Side-chain substitutions in a minibinder against a HEPN domain

How can a small protein grip a surface that mixes nonpolar, polar and charged groups? The site on this target, a HEPN domain-containing protein from Pseudomonadota, is mostly helical and sets leucine, valine and alanine alongside asparagine, arginine, lysine and glutamate. A binder has to displace water from such a surface and compensate for any hydrogen bonds lost along the way.

Target sequence: MVSVHDLLTKARRASSSAALLLDDGDINGACNRAYYAMFDAARAALLASGAPVDPNVVRTHNGVIAAFGLHLVKTGRVQPEWGRALNRAQEIRQVADYTGDGVDMELAAWVVEQSRMFIQAIRAGFQIDAPEPADKSPRRPRP

Starting binder, 66 residues: MLTREEARNIVAAARRGEPVTKEELLSILRVLLGFTDEELTEEISKAVVEWYLEDPEQFDDVWFDR

Every complex described here is a computed model, and every outcome is a prediction rather than a measurement. Each mutant is made from, and compared with, the template, meaning the best design so far. The starting binder is the first template.

1. Binder V62, in helix 4, rests against target P80 and G83 and makes a backbone hydrogen bond to target N87. What does V62N do to the complex?

Result: The substitution is predicted to destabilize it severely. The mutant cannot be placed reliably, so its contacts are unknown. Asparagine is close to valine in size, which suggests that the trouble lies in burying a polar amide.

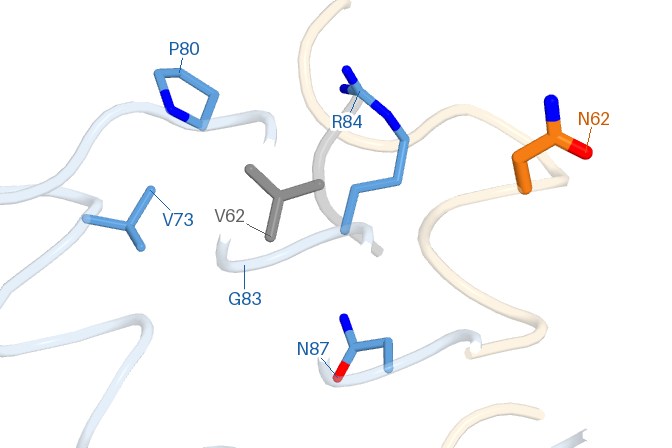
V62N overlaid on the template's pose, with the old side chain gray, the new one orange, and target V73, P80, G83, R84 and N87 blue. Throughout, dashed lines are the polar contacts of just the one model drawn; only those that persist from model to model count as bonds in the text.

2. In a binder loop, F35 lies against target N62 and A66. How does F35Y, which adds a hydroxyl to the ring, fare?

Result: It is predicted to be harmful, and F35 stays. No dependable model of the new contacts emerges, but the hydroxyl may lack either room or a hydrogen-bonding partner.

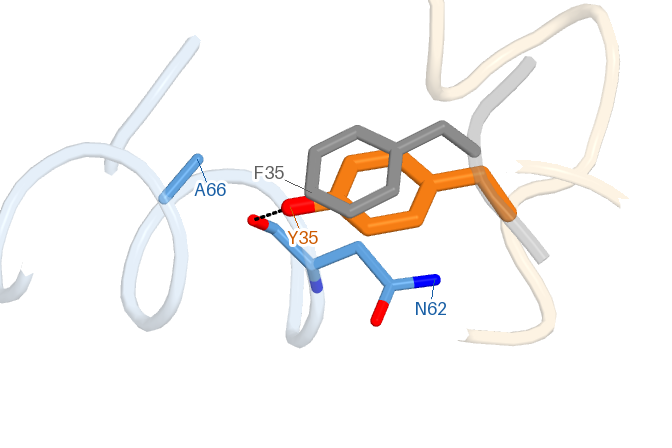
F35Y beside target N62 and A66.

3. W63, in binder helix 4, covers target I65, A66 and N87. What follows from W63Q?

Result: This mutant is predicted to be very harmful, and its position on the target is uncertain. Glutamine can donate a hydrogen bond as tryptophan can, but probably cannot replace the broad ring surface over the target's nonpolar side chains.

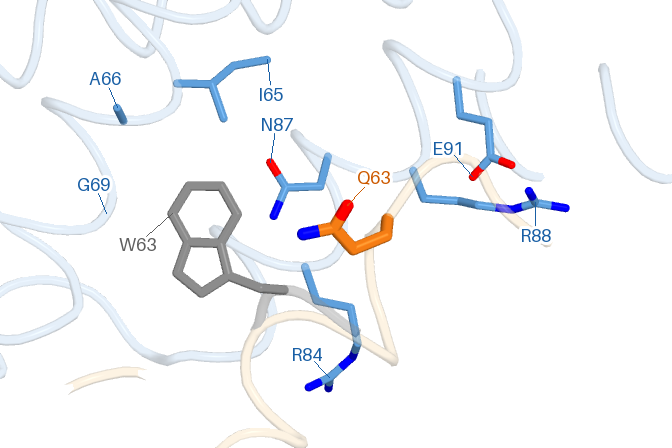
W63Q on the template's pose, with target residues including I65, A66 and N87.

4. Binder L33, in helix 2, meets the target through a backbone hydrogen bond to N62. What is the effect of L33R?

Result: L33R is predicted to stabilize the complex, and this mutant becomes the template. The arginine hydrogen-bonds to target N87 and Q90, lies along N87 and E91, and forms a salt bridge with E91. Binder D61 also gains packing against target R84. A long, positive side chain apparently reaches polar partners that leucine cannot use.

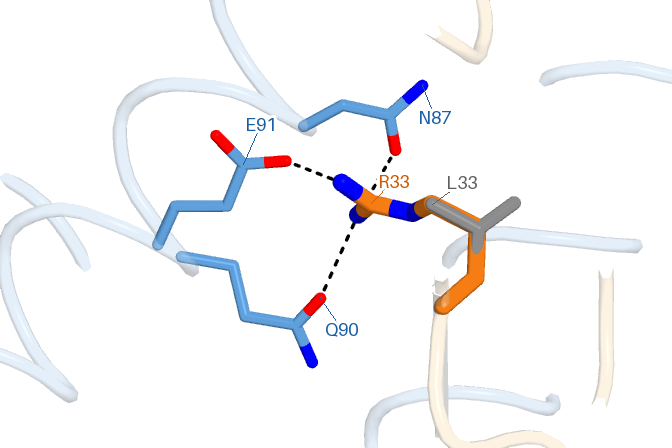
L33R with target N87, Q90 and E91.

5. Binder R33 now engages target N87, Q90 and E91. How does R33I compare?

Result: Isoleucine is predicted to be harmful, so the template keeps arginine. I33 only grazes target N62, and the arginine's hydrogen bonds and salt bridge are gone. Since leucine also trails arginine, this position seems to reward polar reach over nonpolar bulk.

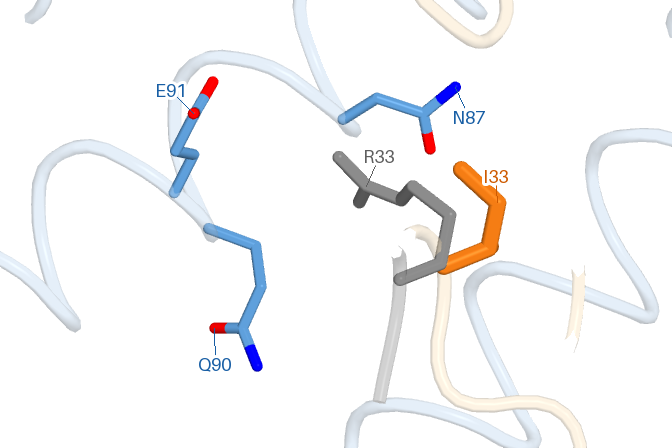
R33I with target N87, Q90 and E91.

6. From binder helix 3, W51 spreads across target G69, L70, V73 and K74. What happens with W51E?

Result: The change is predicted to destabilize the complex greatly, and no trustworthy binding arrangement is found. Glutamate could in principle pair with target K74, but that is unlikely to repay the loss of a large ring on a mostly nonpolar patch.

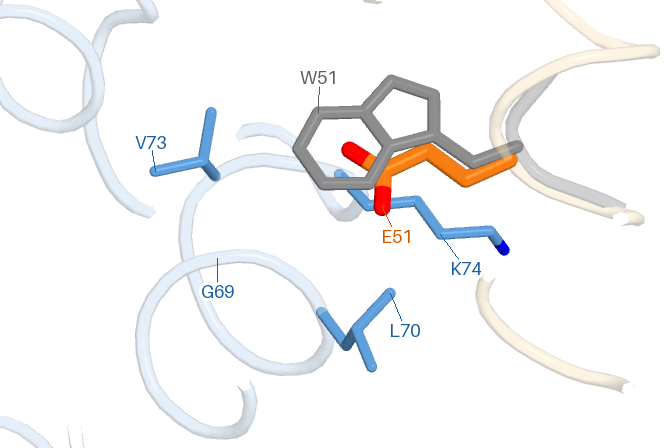
W51E on the template's pose, near target G69, L70, V73 and K74.

7. Q58, in binder helix 4, sits against target P80. How does the complex respond to Q58L?

Result: Leucine is predicted to be very harmful, even though proline is a nonpolar neighbor. The mutant has no reliable placement, and the known contacts do not explain the loss.

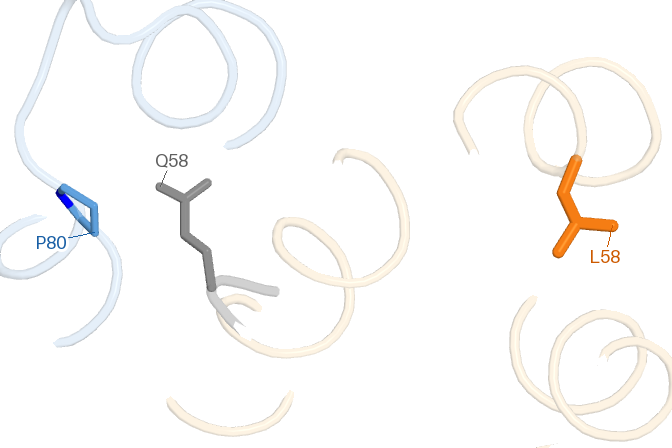
Q58L on the template's pose, beside target P80.

8. Binder loop residue E39 hydrogen-bonds to target T60 and N62 and also leans on N62. What does E39Y bring about?

Result: It is predicted to destabilize the complex strongly, leaving the binding geometry unresolved. A bulky phenol probably cannot reproduce the hydrogen bonds that the carboxylate accepts at this polar spot.

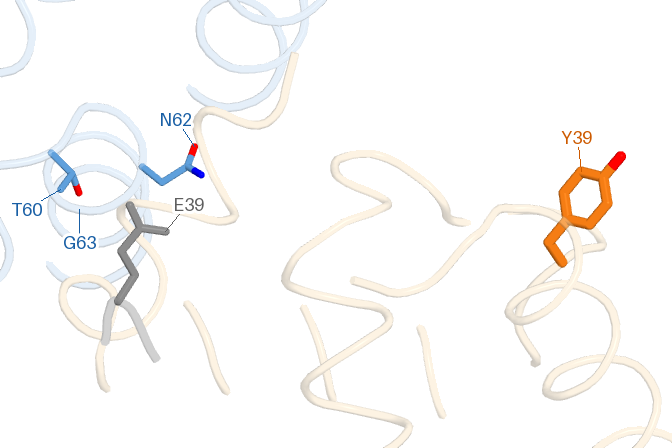
E39Y on the template's pose, near target T60, N62 and G63.

9. W51S puts a small side chain where the binder's tryptophan contacts target G69, L70, V73 and K74. What is the outcome?

Result: Serine is predicted to be highly harmful, and the modeled complex is too uncertain to read. With charged and neutral replacements both faring badly, loss of the ring's packing is the likeliest shared cause.

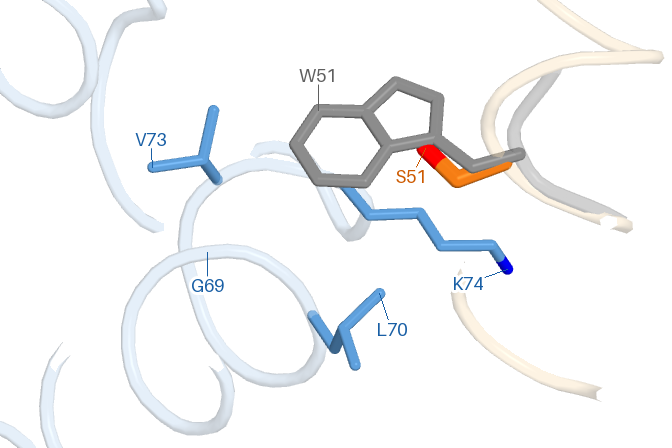
W51S on the template's pose, with target G69, L70, V73 and K74.

10. Binder W63 touches target I65, A66 and N87. How does W63F, with its smaller aromatic ring, perform?

Result: This substitution is predicted to destabilize the complex severely. Its contacts cannot be assigned with confidence, but aromatic character alone seems insufficient. The size, shape or NH group of the indole may matter.

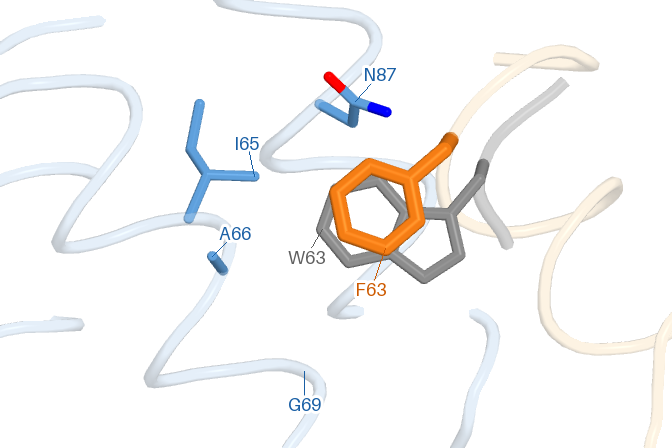
W63F with target I65, A66, G69 and N87.

11. E39K reverses the charge of the binder residue that hydrogen-bonds to target T60 and N62. What does that do?

Result: The reversal is predicted to be very harmful, and the binder finds no convincing position. Lysine's ammonium group cannot accept hydrogen bonds. Taken with E39Y, this suggests a need for a well-placed acceptor such as a carboxylate.

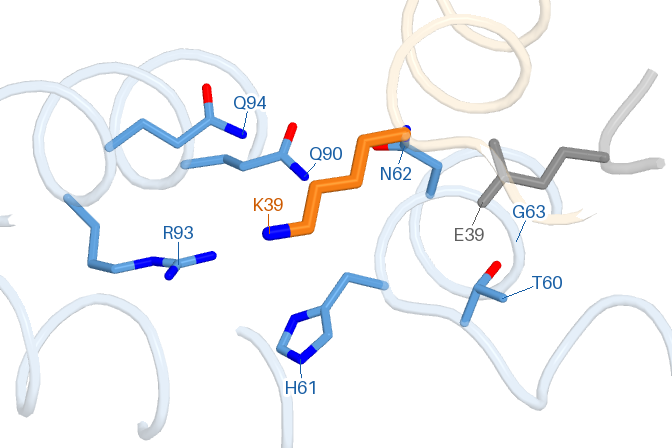
E39K on the template's pose, with target residues including T60, N62 and R93.

12. I44, in binder helix 3, presses against target L70. What is expected of I44Q?

Result: Glutamine is predicted to destabilize the complex greatly. There is no firm model of its contacts, but an amide is plausibly a poor partner for leucine and may also disturb the binder's own packing.

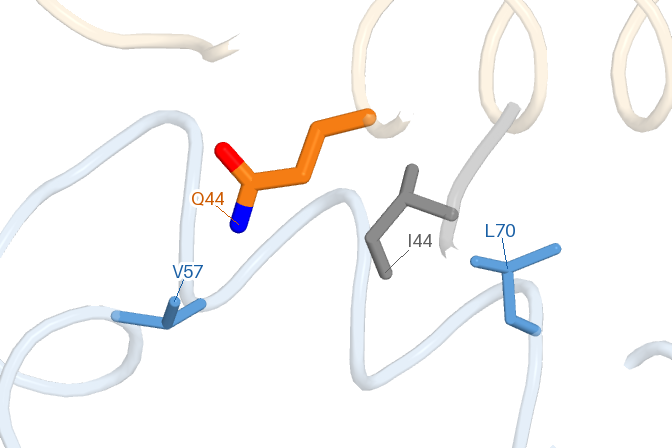
I44Q with target V57 and L70.

13. A47, one turn along the same binder helix, also contacts target L70. How does A47L turn out?

Result: It is predicted to be highly harmful, and no credible docking results. Both side chains are nonpolar, so size is the likely cause: a space that holds a methyl group may not hold leucine.

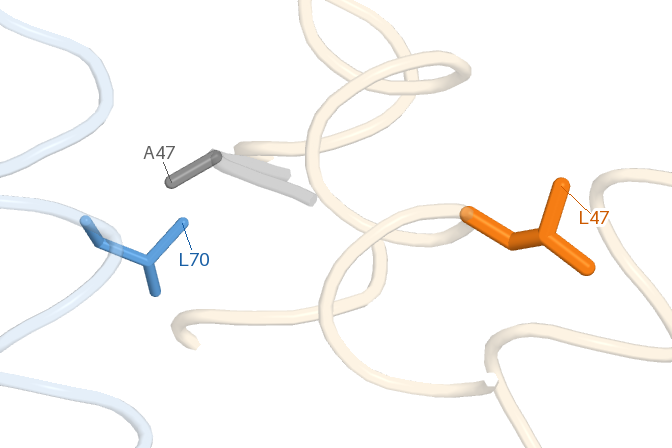
A47L on the template's pose, beside target L70.

14. In the template, D65 in the binder's terminal loop forms a salt bridge with target R88 and lies near the like charge of target E91. What comes of D65G?

Result: Glycine is predicted to be helpful, and the template now carries L33R/D65G. G65 merely brushes target R84. Relief of the repulsion from E91 may outweigh the lost salt bridge, although glycine's backbone freedom could also contribute.

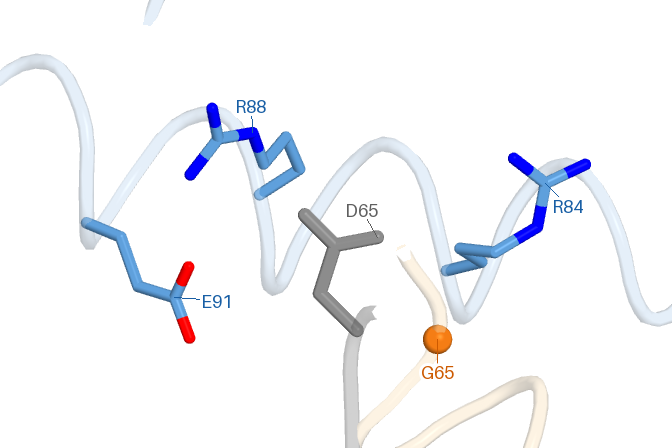
D65G with target R84, R88 and E91.

15. Binder V48, in helix 3, makes only glancing contact with target L70. What does lengthening it through V48L do?

Result: The longer side chain is predicted to destabilize the complex sharply, and the mutant's placement is unreliable. So light a contact hardly explains this, though leucine might crowd the interface or the binder's core.

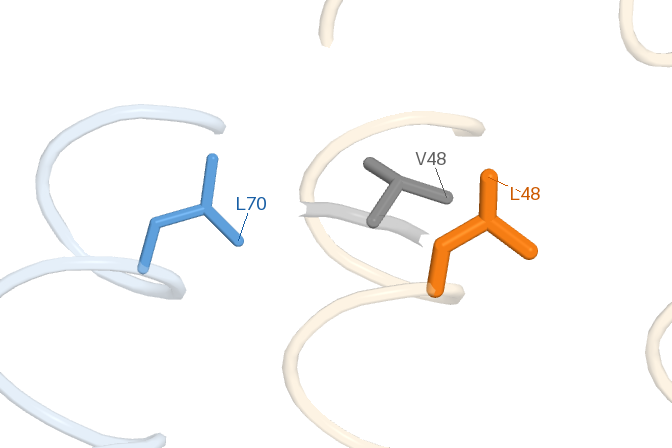
V48L on the template's pose, next to target L70.

16. With G65 in the template, binder W63 still lies on target I65, A66 and N87. How does W63F fare in this background?

Result: Again it is predicted to be very harmful. F63 keeps contact with target A66 but loses I65 and N87. Elsewhere, binder R33 loses its hydrogen bond to target Q90 and gains a backbone one to N62, while binder E39 gains packing against target T60. The smaller ring apparently covers too little of the patch.

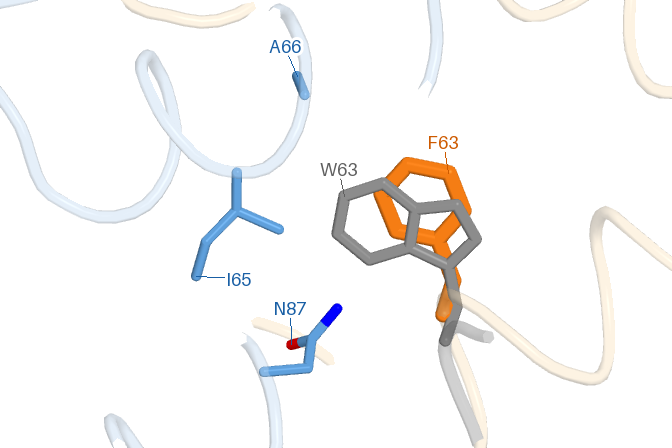
W63F with target I65, A66 and N87.

17. D60, in binder helix 4, has no consistent contact with the target. What effect does D60L have?

Result: D60L is predicted to stabilize the complex greatly, and it joins the template. L60 has no consistent target contact either, and binder R33 loses a hydrogen bond to target N87 and its packing against E91, so the contacts do not explain the gain. Leucine favors helices more than aspartate does and may steady the segment bearing binder V62 and W63.

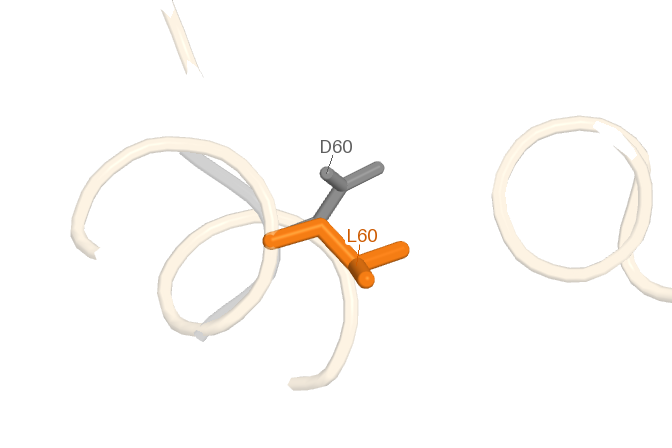
D60L, with no target residue close enough to be drawn.

18. Binder V62 still contacts target P80 and G83, with a backbone hydrogen bond to N87. What happens with V62M?

Result: Methionine is predicted to be highly harmful, and valine stays. M62 keeps target G83 and the backbone bond, and reaches G69 and V73 in place of P80. Binder R33 and V48 gain packing against target E91 and L70 respectively, but binder D61 loses its salt bridge with target R84. Together with V62N, this suggests that the position needs a side chain both compact and nonpolar.

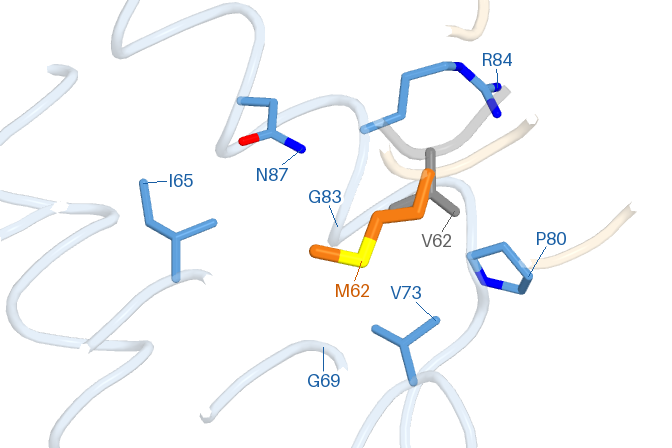
V62M among target residues including G69, V73, P80, G83, R84 and N87.

The best design overall is L33R/D60L/D65G. It is predicted to form a far more stable complex than the starting binder, and its interface is modeled with confidence.

Final binder: MLTREEARNIVAAARRGEPVTKEELLSILRVLRGFTDEELTEEISKAVVEWYLEDPEQFLDVWFGR

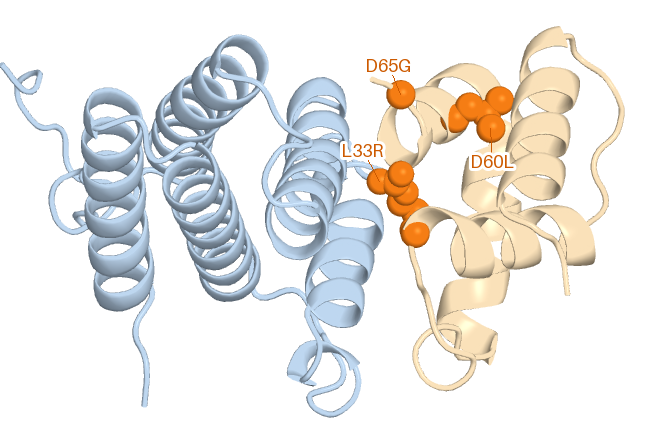
The whole final complex, with the target pale blue, the binder pale orange and the side chains that differ from the start as orange spheres.

For this target, the predictions favor closely fitted nonpolar packing. Binder W51 covers target G69, L70, V73 and K74, and binder W63 covers target I65, A66 and N87, with tryptophan preferred to every replacement tried. Compact binder V62 suits target P80 and G83, binder I44 and A47 suit target L70, and binder F35 suits target N62 and A66.

Around this packing, the models favor matched polar groups: arginine at binder position 33 for target E91 and the N87 backbone, glutamate at 39 for target T60, and glutamine at 58 beside target P80. Binder E54 and D61 form salt bridges with target K74 and R84 respectively, and the backbone at binder 33 and 34 bonds to target N62, though no mutant tests positions 34, 54 or 61. Where target contact is slight or absent, leucine at 60 and glycine at 65 are preferred to aspartate.

The predictions argue against shrinking either binder tryptophan, adding polarity at 35, 44 or 62, enlarging 47, 48 or 62, placing aliphatic side chains at 33 or 58, and exchanging the carboxylate at 39 for an aromatic or positive group.